Fitting a minibinder to a cupin domain protein

A tryptophan on a helix near the N-terminus was the landmark of this binding site, on a cupin domain-containing protein from a Deltaproteobacteria bacterium. The binder was a helical protein of 78 residues. All structures and outcomes here were computed, and none was measured at the bench.

Target sequence: MMARAWELLETLDLAPHPEGGFYRRTYLSPHTLPPECLPPGFEGSRHLASAIVYLLMGHQKSVLHRIKSDELWHFHEGSPLIVYSIDIHGNLEEQKLGSNPGLGESYQVLVPAGRWFGAMVQQRDGFSLAGCTVFPGFDFQDFELGNRESLMAMYPQHRTLIRRLTH

Starting binder: MKEEEKEKLLEKLSKEFGKELKAGQSDDEEDDEKYDRAYDLASKVLVELRQRGVKLTNEELSDAFMEVFEEMYEVVKQ

Modelled complex:
């Protein structure tokens, strides 16, 4: 388990991500859209799309964060990854990213723009390798890490999850 | 890289990332949270070592990870 994760970190040349885990950008569209061609709320231009490869180890987490774009997760290898999101009504959605549809896993998981979301590896002694595609393309201007106190105040019904997925 | 140089770099990086552990410490942190933080930072140390061009066998990786993890876990348990 650890040997395979380390092999992937090396061969794919992955580096730490601010949300947690390790990543590398594999695609950034050369085409950009000006603000008038983007959904409301974007400041400045954005690339059409971007994609990363993302590795999360079993004792790591993707902390709650949000962006202004849809993010599509693709399962590649390892343990199922549980993707958590909180919708505009405060409802928690848990989706399993994995390779076994018979166990309720999906090869792809969509996180709609504006939701607070994070992730954990189902098998704590394992890892998950995934792809993440963001459209419009990722820009740190749109990236917001969840604040534990603010999120607990906004969603007190999810206090335990928020504590697990924040610093 | 010589073995001695690998060990010195590992020690240096462990100290640098250990400062990050102290900055993130919370008085109400549970034992599982402490374990996970130490694990996460030990993983980052080994990734940084690789990014500086150090190649380790699987056995060397396992040994280095456990050494760094134990050191960081001692810091967090304070």
């Amino acid at each position: 388990m650890m040997a395979r994760a380390w092999e992937l970190l090396e061969t794919l040349d992955l580096a730490p991500h601010p949300e947690g885990g390790f990543y590398r950008r594999t695609y950034l569209s050369p085409h950009t859209l000006p603000p008038e061609c983007l959904p409301p709320g974007f400041e400045g231009s954005r690339h059409l799309a971007s994609a990363i490869v993302y590795l999360l180890m079993g004792h790591q987490k993707s902390v709650l964060h949000r962006i202004k774009s849809d993010e599509l997760w693709h399962f590649h290898e390892g343990s199922p990854l549980i993707v958590y999101s909180i919708d505009i009504h405060g409802n928690l959605e848990e989706q399993k990213l994995g390779s076994n549809p018979g166990l309720g896993e999906s090869y792809q998981v969509l996180v709609p723009a504006g939701r607070w979301f994070g992730a954990m590896v189902q098998q704590r002694d394992g890892f998950s390798l995934a792809g993440c595609t963001v459209f419009p393309g990722f820009d740190f201007q749109d990236f917001e890490l969840g604040n534990r106190e603010s999120l607990m105040a906004m969603y007190p019904q999810h206090r335990t999850l928020i504590r697990r997925l924040t610093h | 890289m010589k073995e001695e140089e690998k060990e010195k770099l590992l020690e240096k990086l462990s100290k640098e990332f250990g400062k990050e552990l102290k900055a993130g410490q919370s008085d109400d942190e549970e034992d599982d949270e402490k374990y996970d933080r130490a694990y996460d930072l030990a993983s980052k140390v080994l990734v940084e070592l690789r990014q500086r061009g150090v190649k380790l066998t699987n056995e060397e990786l396992s040994d280095a990870f456990m050494e760094v993890f134990e050191e960081m876990y001692e810091v967090v348990k304070q």

In the starting model, the binder's second helix lay across target Trp6, Phe22 and His59, and its third helix also met that tryptophan. Each variant was made from and compared with the baseline, meaning the best design so far, initially the starting binder. Substitutions are always in the binder.

1. D28H, D40T and N58H were strongly disfavored by the calculation. Binder Asp28 had formed a salt bridge with target Arg163, and binder Asp40 a hydrogen bond with target Gln60, while binder Asn58 had no steady partner. Losing two acids may have hurt, but no reliable pose emerged to confirm it.

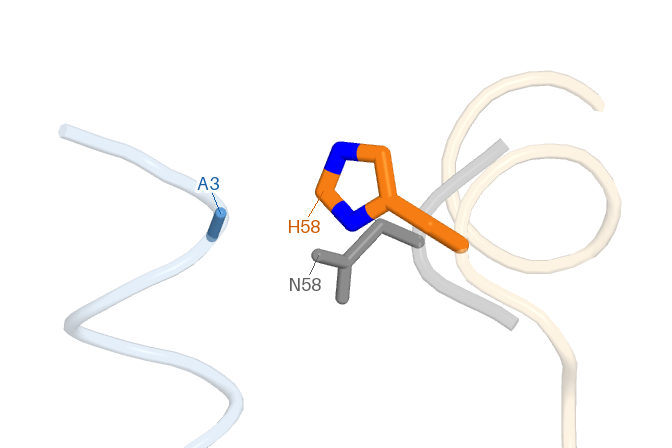
N58H near target Ala3, overlaid on the baseline pose, with the old side chain gray, the new one orange and target residues blue. Here and below, any dashes link polar atoms that lie close in one sampled model; a bond that most other predictions lack is treated as absent in the text.

2. E33I, L46V and K55H were predicted to weaken binding. Binder Glu33 and Lys55 had paired with target Arg163 and Glu10, respectively, and binder Leu46 had rested on target Trp6. The new placement was uncertain, but removing two charges and shortening a hydrophobic side chain could each have contributed.

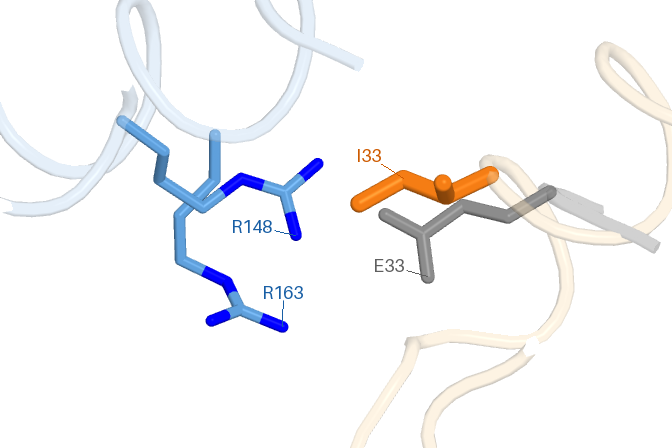
E33I with target Arg148 and Arg163.

3. The calculation disfavored Y39H, D40T and F65V. Binder Tyr39 had covered target Met57 and His59, and binder Phe65 target Met2 and Trp6. Smaller side chains plausibly covered less, and the hydrogen bond to target Gln60 was also at risk, though the model could not position this variant reliably.

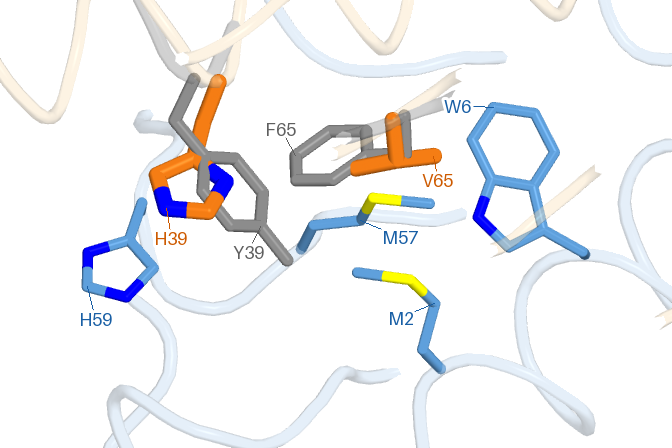
Y39H and F65V overlaid on the baseline pose, with target Met2, Trp6, Met57 and His59.

4. E33D with K44M weakened predicted binding. Aspartate kept the charge that had faced target Arg163 but shortened its reach, while methionine resembled the lysine stem that had lain on target Pro16 and Phe22. With no trustworthy pose, the contacts left this loss unexplained.

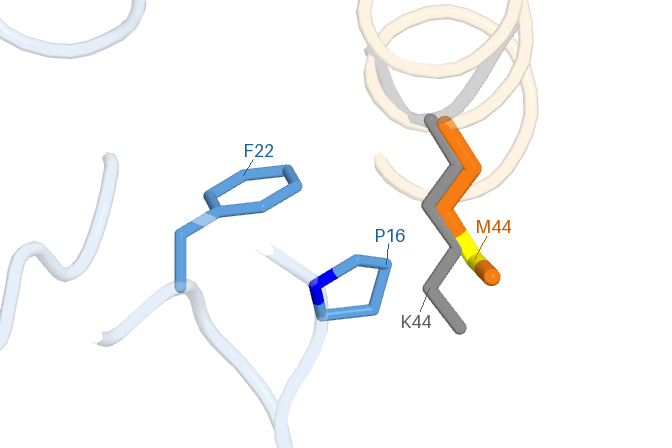
K44M with target Pro16 and Phe22.

5. L46G, R50V and Q51N were predicted to weaken binding greatly. Binder Arg50 had hydrogen-bonded to the backbone of target Leu9 and Leu14 and paired with target Asp13, which a valine side chain cannot do. Glycine offered nothing to target Trp6 and tends to destabilize helices. Either could explain why the binder found no definite position.

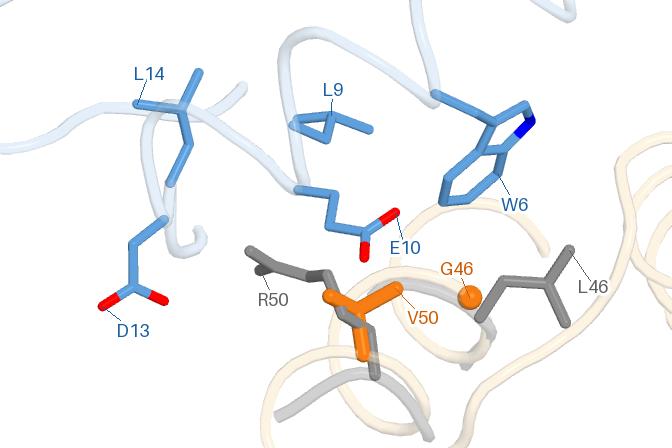
R50V and L46G overlaid on the baseline pose, with target Trp6, Leu9, Glu10, Asp13 and Leu14.

6. D28E, S43A and R50H were heavily disfavored by the calculation. The first two were modest changes facing target Arg163 and Trp6. Histidine, shorter than arginine and mostly neutral, probably could not keep the salt bridge to target Asp13, although the pose was too doubtful to tell.

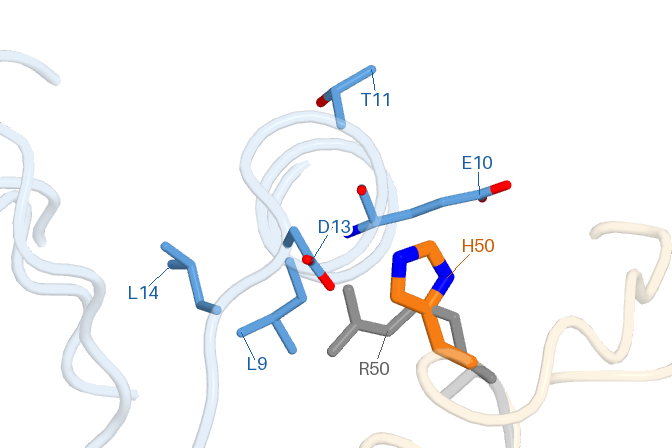
R50H overlaid on the baseline pose, with target Leu9, Glu10, Asp13 and Leu14.

7. With Y39M, S43I and R50S, predicted binding weakened sharply. The binder gave up its ring against target His59 and its charge beside target Asp13, while adding bulk near target Trp6 and Phe22. No dependable complex was modelled, and the effects could not be separated.

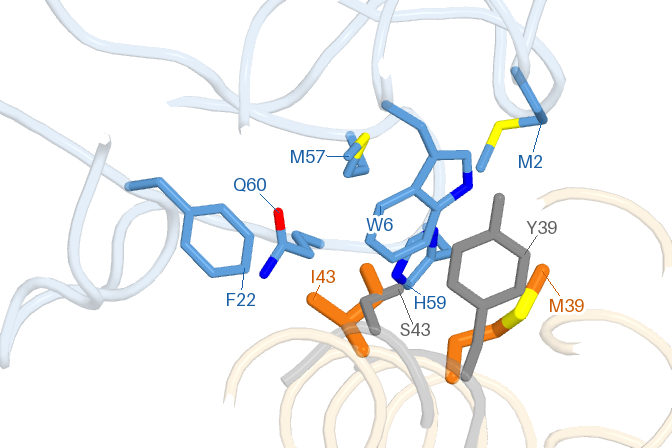
S43I and Y39M with target Trp6, Phe22, Met57 and His59.

8. V47Y and L61Y were disfavored by the calculation. Binder Val47 and Leu61 had both touched target Trp6, so two larger rings might have crowded it. That remained a guess, since the variant's placement was unreliable.

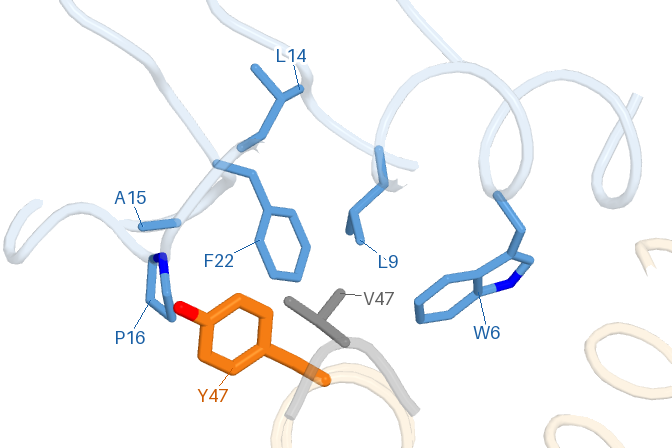
V47Y with target Trp6, Leu9, Pro16 and Phe22.

9. R37L, S43I, L46V and R50S were predicted to weaken binding. Binder Arg37 had lacked a steady partner, whereas binder Ser43 and Leu46 had met target Trp6. The pose was unresolved, but losing the polar network of binder Arg50 was again a reasonable suspect.

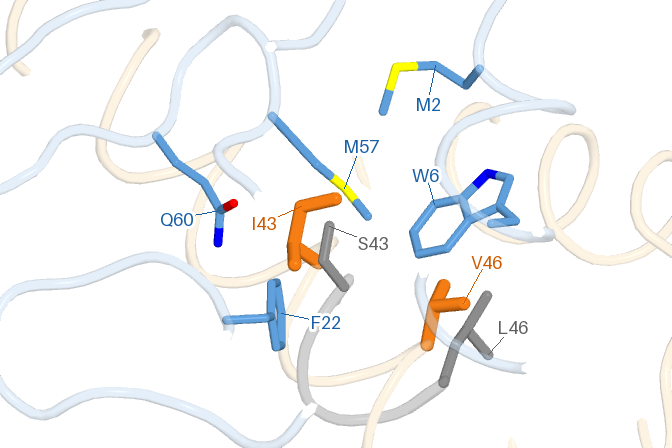
S43I and L46V with target Met2, Trp6, Phe22 and Met57.

10. The calculation strongly disfavored L46F with F65Q. Both original side chains had leaned on target Trp6. Enlarging one and making the other polar may have spoiled that hydrophobic fit, though no credible new arrangement was available to inspect.

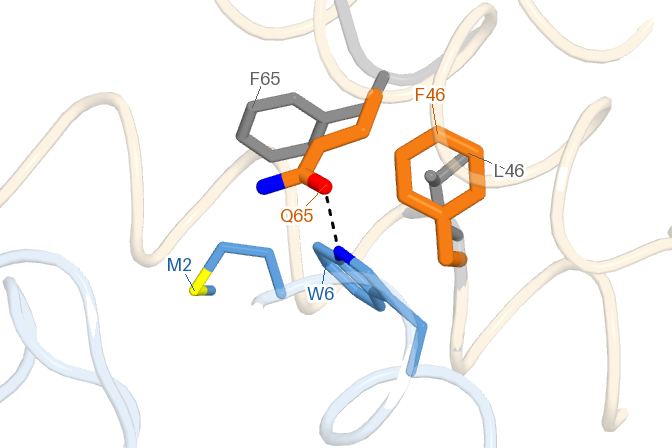
F65Q and L46F with target Met2 and Trp6.

11. E33D and Q51Y led to weaker predicted binding. Binder Gln51 had only grazed target Leu14 and Ala15, and the acid facing target Arg163 was merely shortened. Neither these contacts nor the uncertain new pose supplied a clear cause.

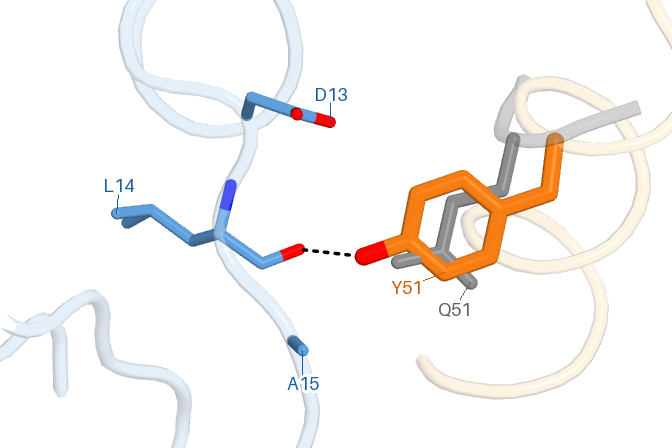
Q51Y with target Asp13, Leu14 and Ala15.

12. E33D, K44M, R50K and Q51L were strongly disfavored by the calculation. The first two had fared less badly in variant 4, implicating the added pair. Lysine kept the charge of binder Arg50 but lacked its branched array of hydrogen-bond donors, which the target backbone may have needed. The model settled on no convincing pose.

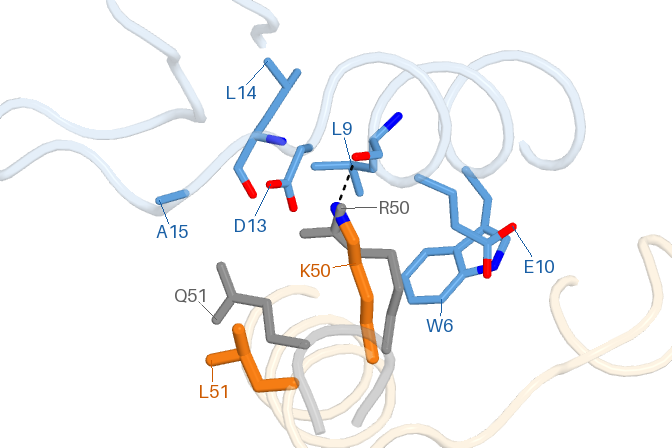
R50K and Q51L with target Leu9, Glu10, Asp13, Leu14 and Ala15.

13. D40W, K44Y and Q51F were predicted to weaken binding severely. Three aromatics replaced polar residues that had faced target Gln60, Pro16 and Leu14, respectively. Their combined bulk may have kept the helix from seating, consistent with its poorly defined position.

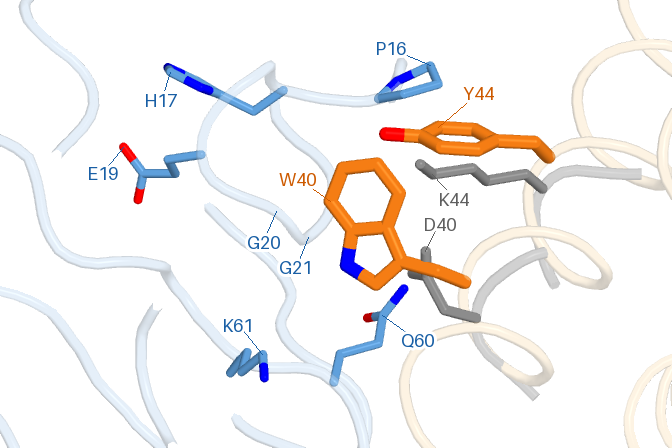
D40W and K44Y with target Pro16, His17, Glu19, Gln60 and Lys61.

14. S43I and V47Y were predicted to strengthen binding greatly, and this variant became the baseline. Binder Ile43 kept serine's contacts with target Trp6 and Phe22 and added target Met57. Binder Tyr47 left target Trp6 but spread over target Leu9, Ala15, Pro16 and Phe22. Elsewhere, binder Tyr39 gained a hydrogen bond to the backbone of target Gly58, while binder Lys55 lost its salt bridge to target Glu10. Fuller coverage of a nonpolar patch was the likely benefit. Each substitution had appeared in disfavored variants, so either they needed each other or their earlier companions had masked their value.

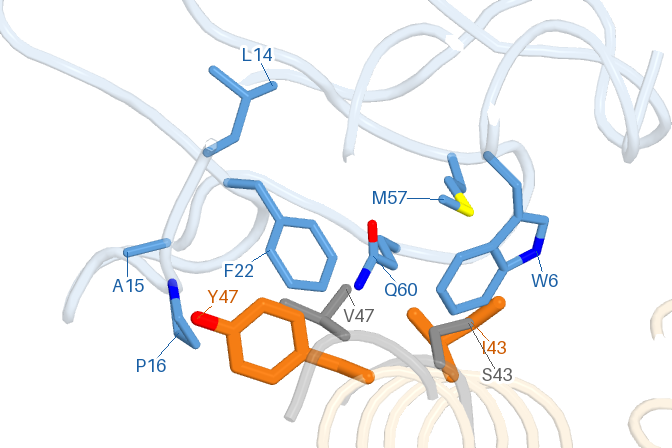
V47Y and S43I with target Trp6, Ala15, Pro16, Phe22 and Met57.

15. D40S, I43W, Y47H and L61K were heavily disfavored by the calculation. Binder Ser40 still hydrogen-bonded to target Gln60, binder Trp43 reached target Met2, and binder Lys61 paired with target Glu10. However, binder His47 traded packing on target Leu9 for a hydrogen bond to the backbone of target Leu14, and binder Tyr39 lost contacts with target Met57, Gly58 and Gln60. The bulky tryptophan may have displaced that tyrosine, one helical turn away.

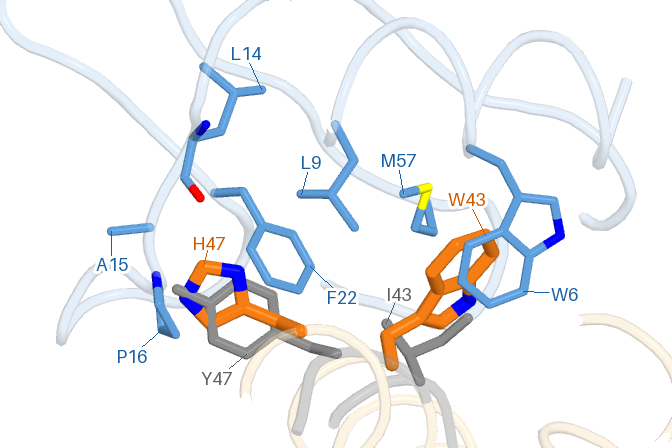
Y47H and I43W with target Trp6, Leu9, Leu14, Phe22 and Met57.

16. The calculation favored E30D, R37L, L46I and L61K, and all four were carried forward. Binder Lys61 lay against target Trp6, as leucine had, and added a salt bridge to target Glu10, a double role suited to its hydrocarbon stem and charged tip. Binder Ile46 stayed on target Trp6, which gained a hydrogen bond from binder Ser62. Binder Asp30 only brushed target Arg163, and binder Leu37 had no steady contact. The lysine was a plausible contributor, but was never tested alone and had not rescued variant 15.

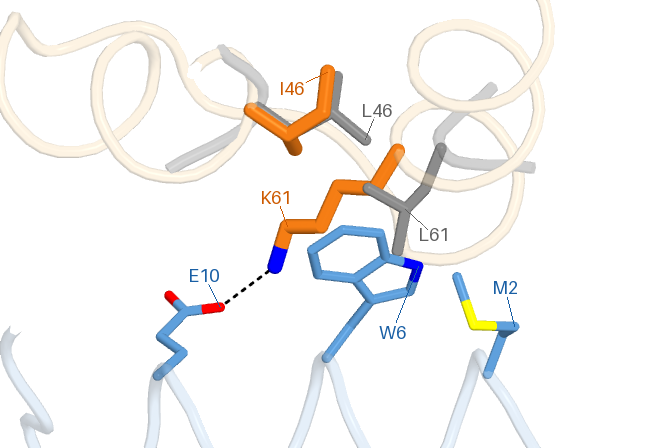
L61K and L46I with target Met2, Trp6 and Glu10.

17. Y35S and D36N greatly weakened predicted binding. Binder Ser35 lost the contact that tyrosine had made with target His59. Binder Asn36 still hydrogen-bonded to that histidine, but aspartate's salt bridge to target Arg124 became just a hydrogen bond. This suggested that the ring, the charge or both mattered.

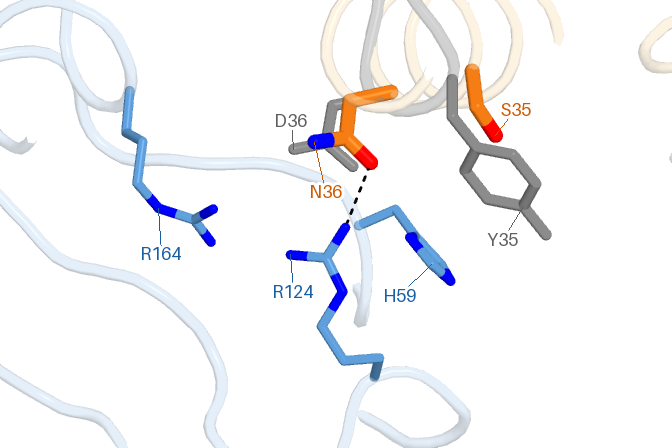
D36N and Y35S with target His59, Arg124 and Arg164.

18. E33D, D40E and L41M were predicted to strengthen binding and were kept. Binder Asp33 held target Arg163 but released target Arg148, which paired with binder Asp28 instead, while binder Asp32 gained a salt bridge to target Arg164. Binder Glu40 preserved the hydrogen bond to target Gln60, and binder Met41, like leucine, had no steady partner. Rearranged charge pairs may have helped, although E33D had also appeared in three disfavored variants and could not be credited alone.

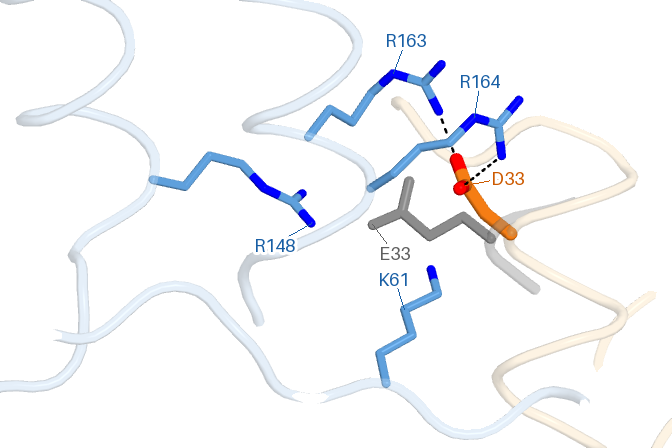
E33D with target Lys61, Arg148, Arg163 and Arg164.

Variant 18 was the best overall, with a confidently modelled interface, and the calculation strongly favored it over the start. It carried E30D, E33D, R37L, D40E, L41M, S43I, L46I, V47Y and L61K.

Final binder: MKEEEKEKLLEKLSKEFGKELKAGQSDDEDDDDKYDLAYEMAIKVIYELRQRGVKLTNEEKSDAFMEVFEEMYEVVKQ

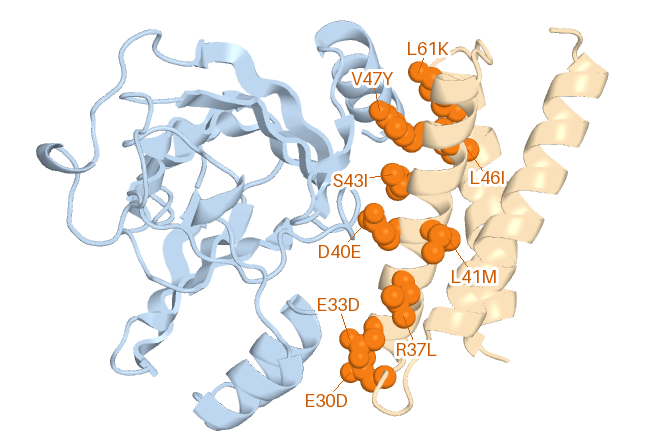
The final complex, with the target pale blue, the binder pale orange and side chains that differ from the start as orange spheres.

The predictions favored a closely fitted hydrophobic cover over target Trp6 and Phe22. On the binder, that meant a branched aliphatic Ile43 together with an aromatic Tyr47, supported by nonpolar Ile46 and Phe65. Binder Tyr35 and Tyr39 supplied rings against target His59.

Around this core, they favored complementary polar groups. Binder Arg50 and Lys61 met the acidic patch of target Glu10 and Asp13, binder Asp36 paired with target Lys61 and Arg124, and binder Glu40 hydrogen-bonded to target Gln60. Acids at binder positions 28, 30, 32 and 33 faced target Arg148, Arg163 and Arg164.

The predictions argued against replacing binder Arg50, even with lysine, against giving up the large rings at binder positions 35, 39 and 65, and against neutralizing binder Asp36. Adding several aromatics at once, or tryptophan at binder position 43, was also disfavored. Because every variant combined substitutions, these preferences were firmer for the combinations than for any single residue.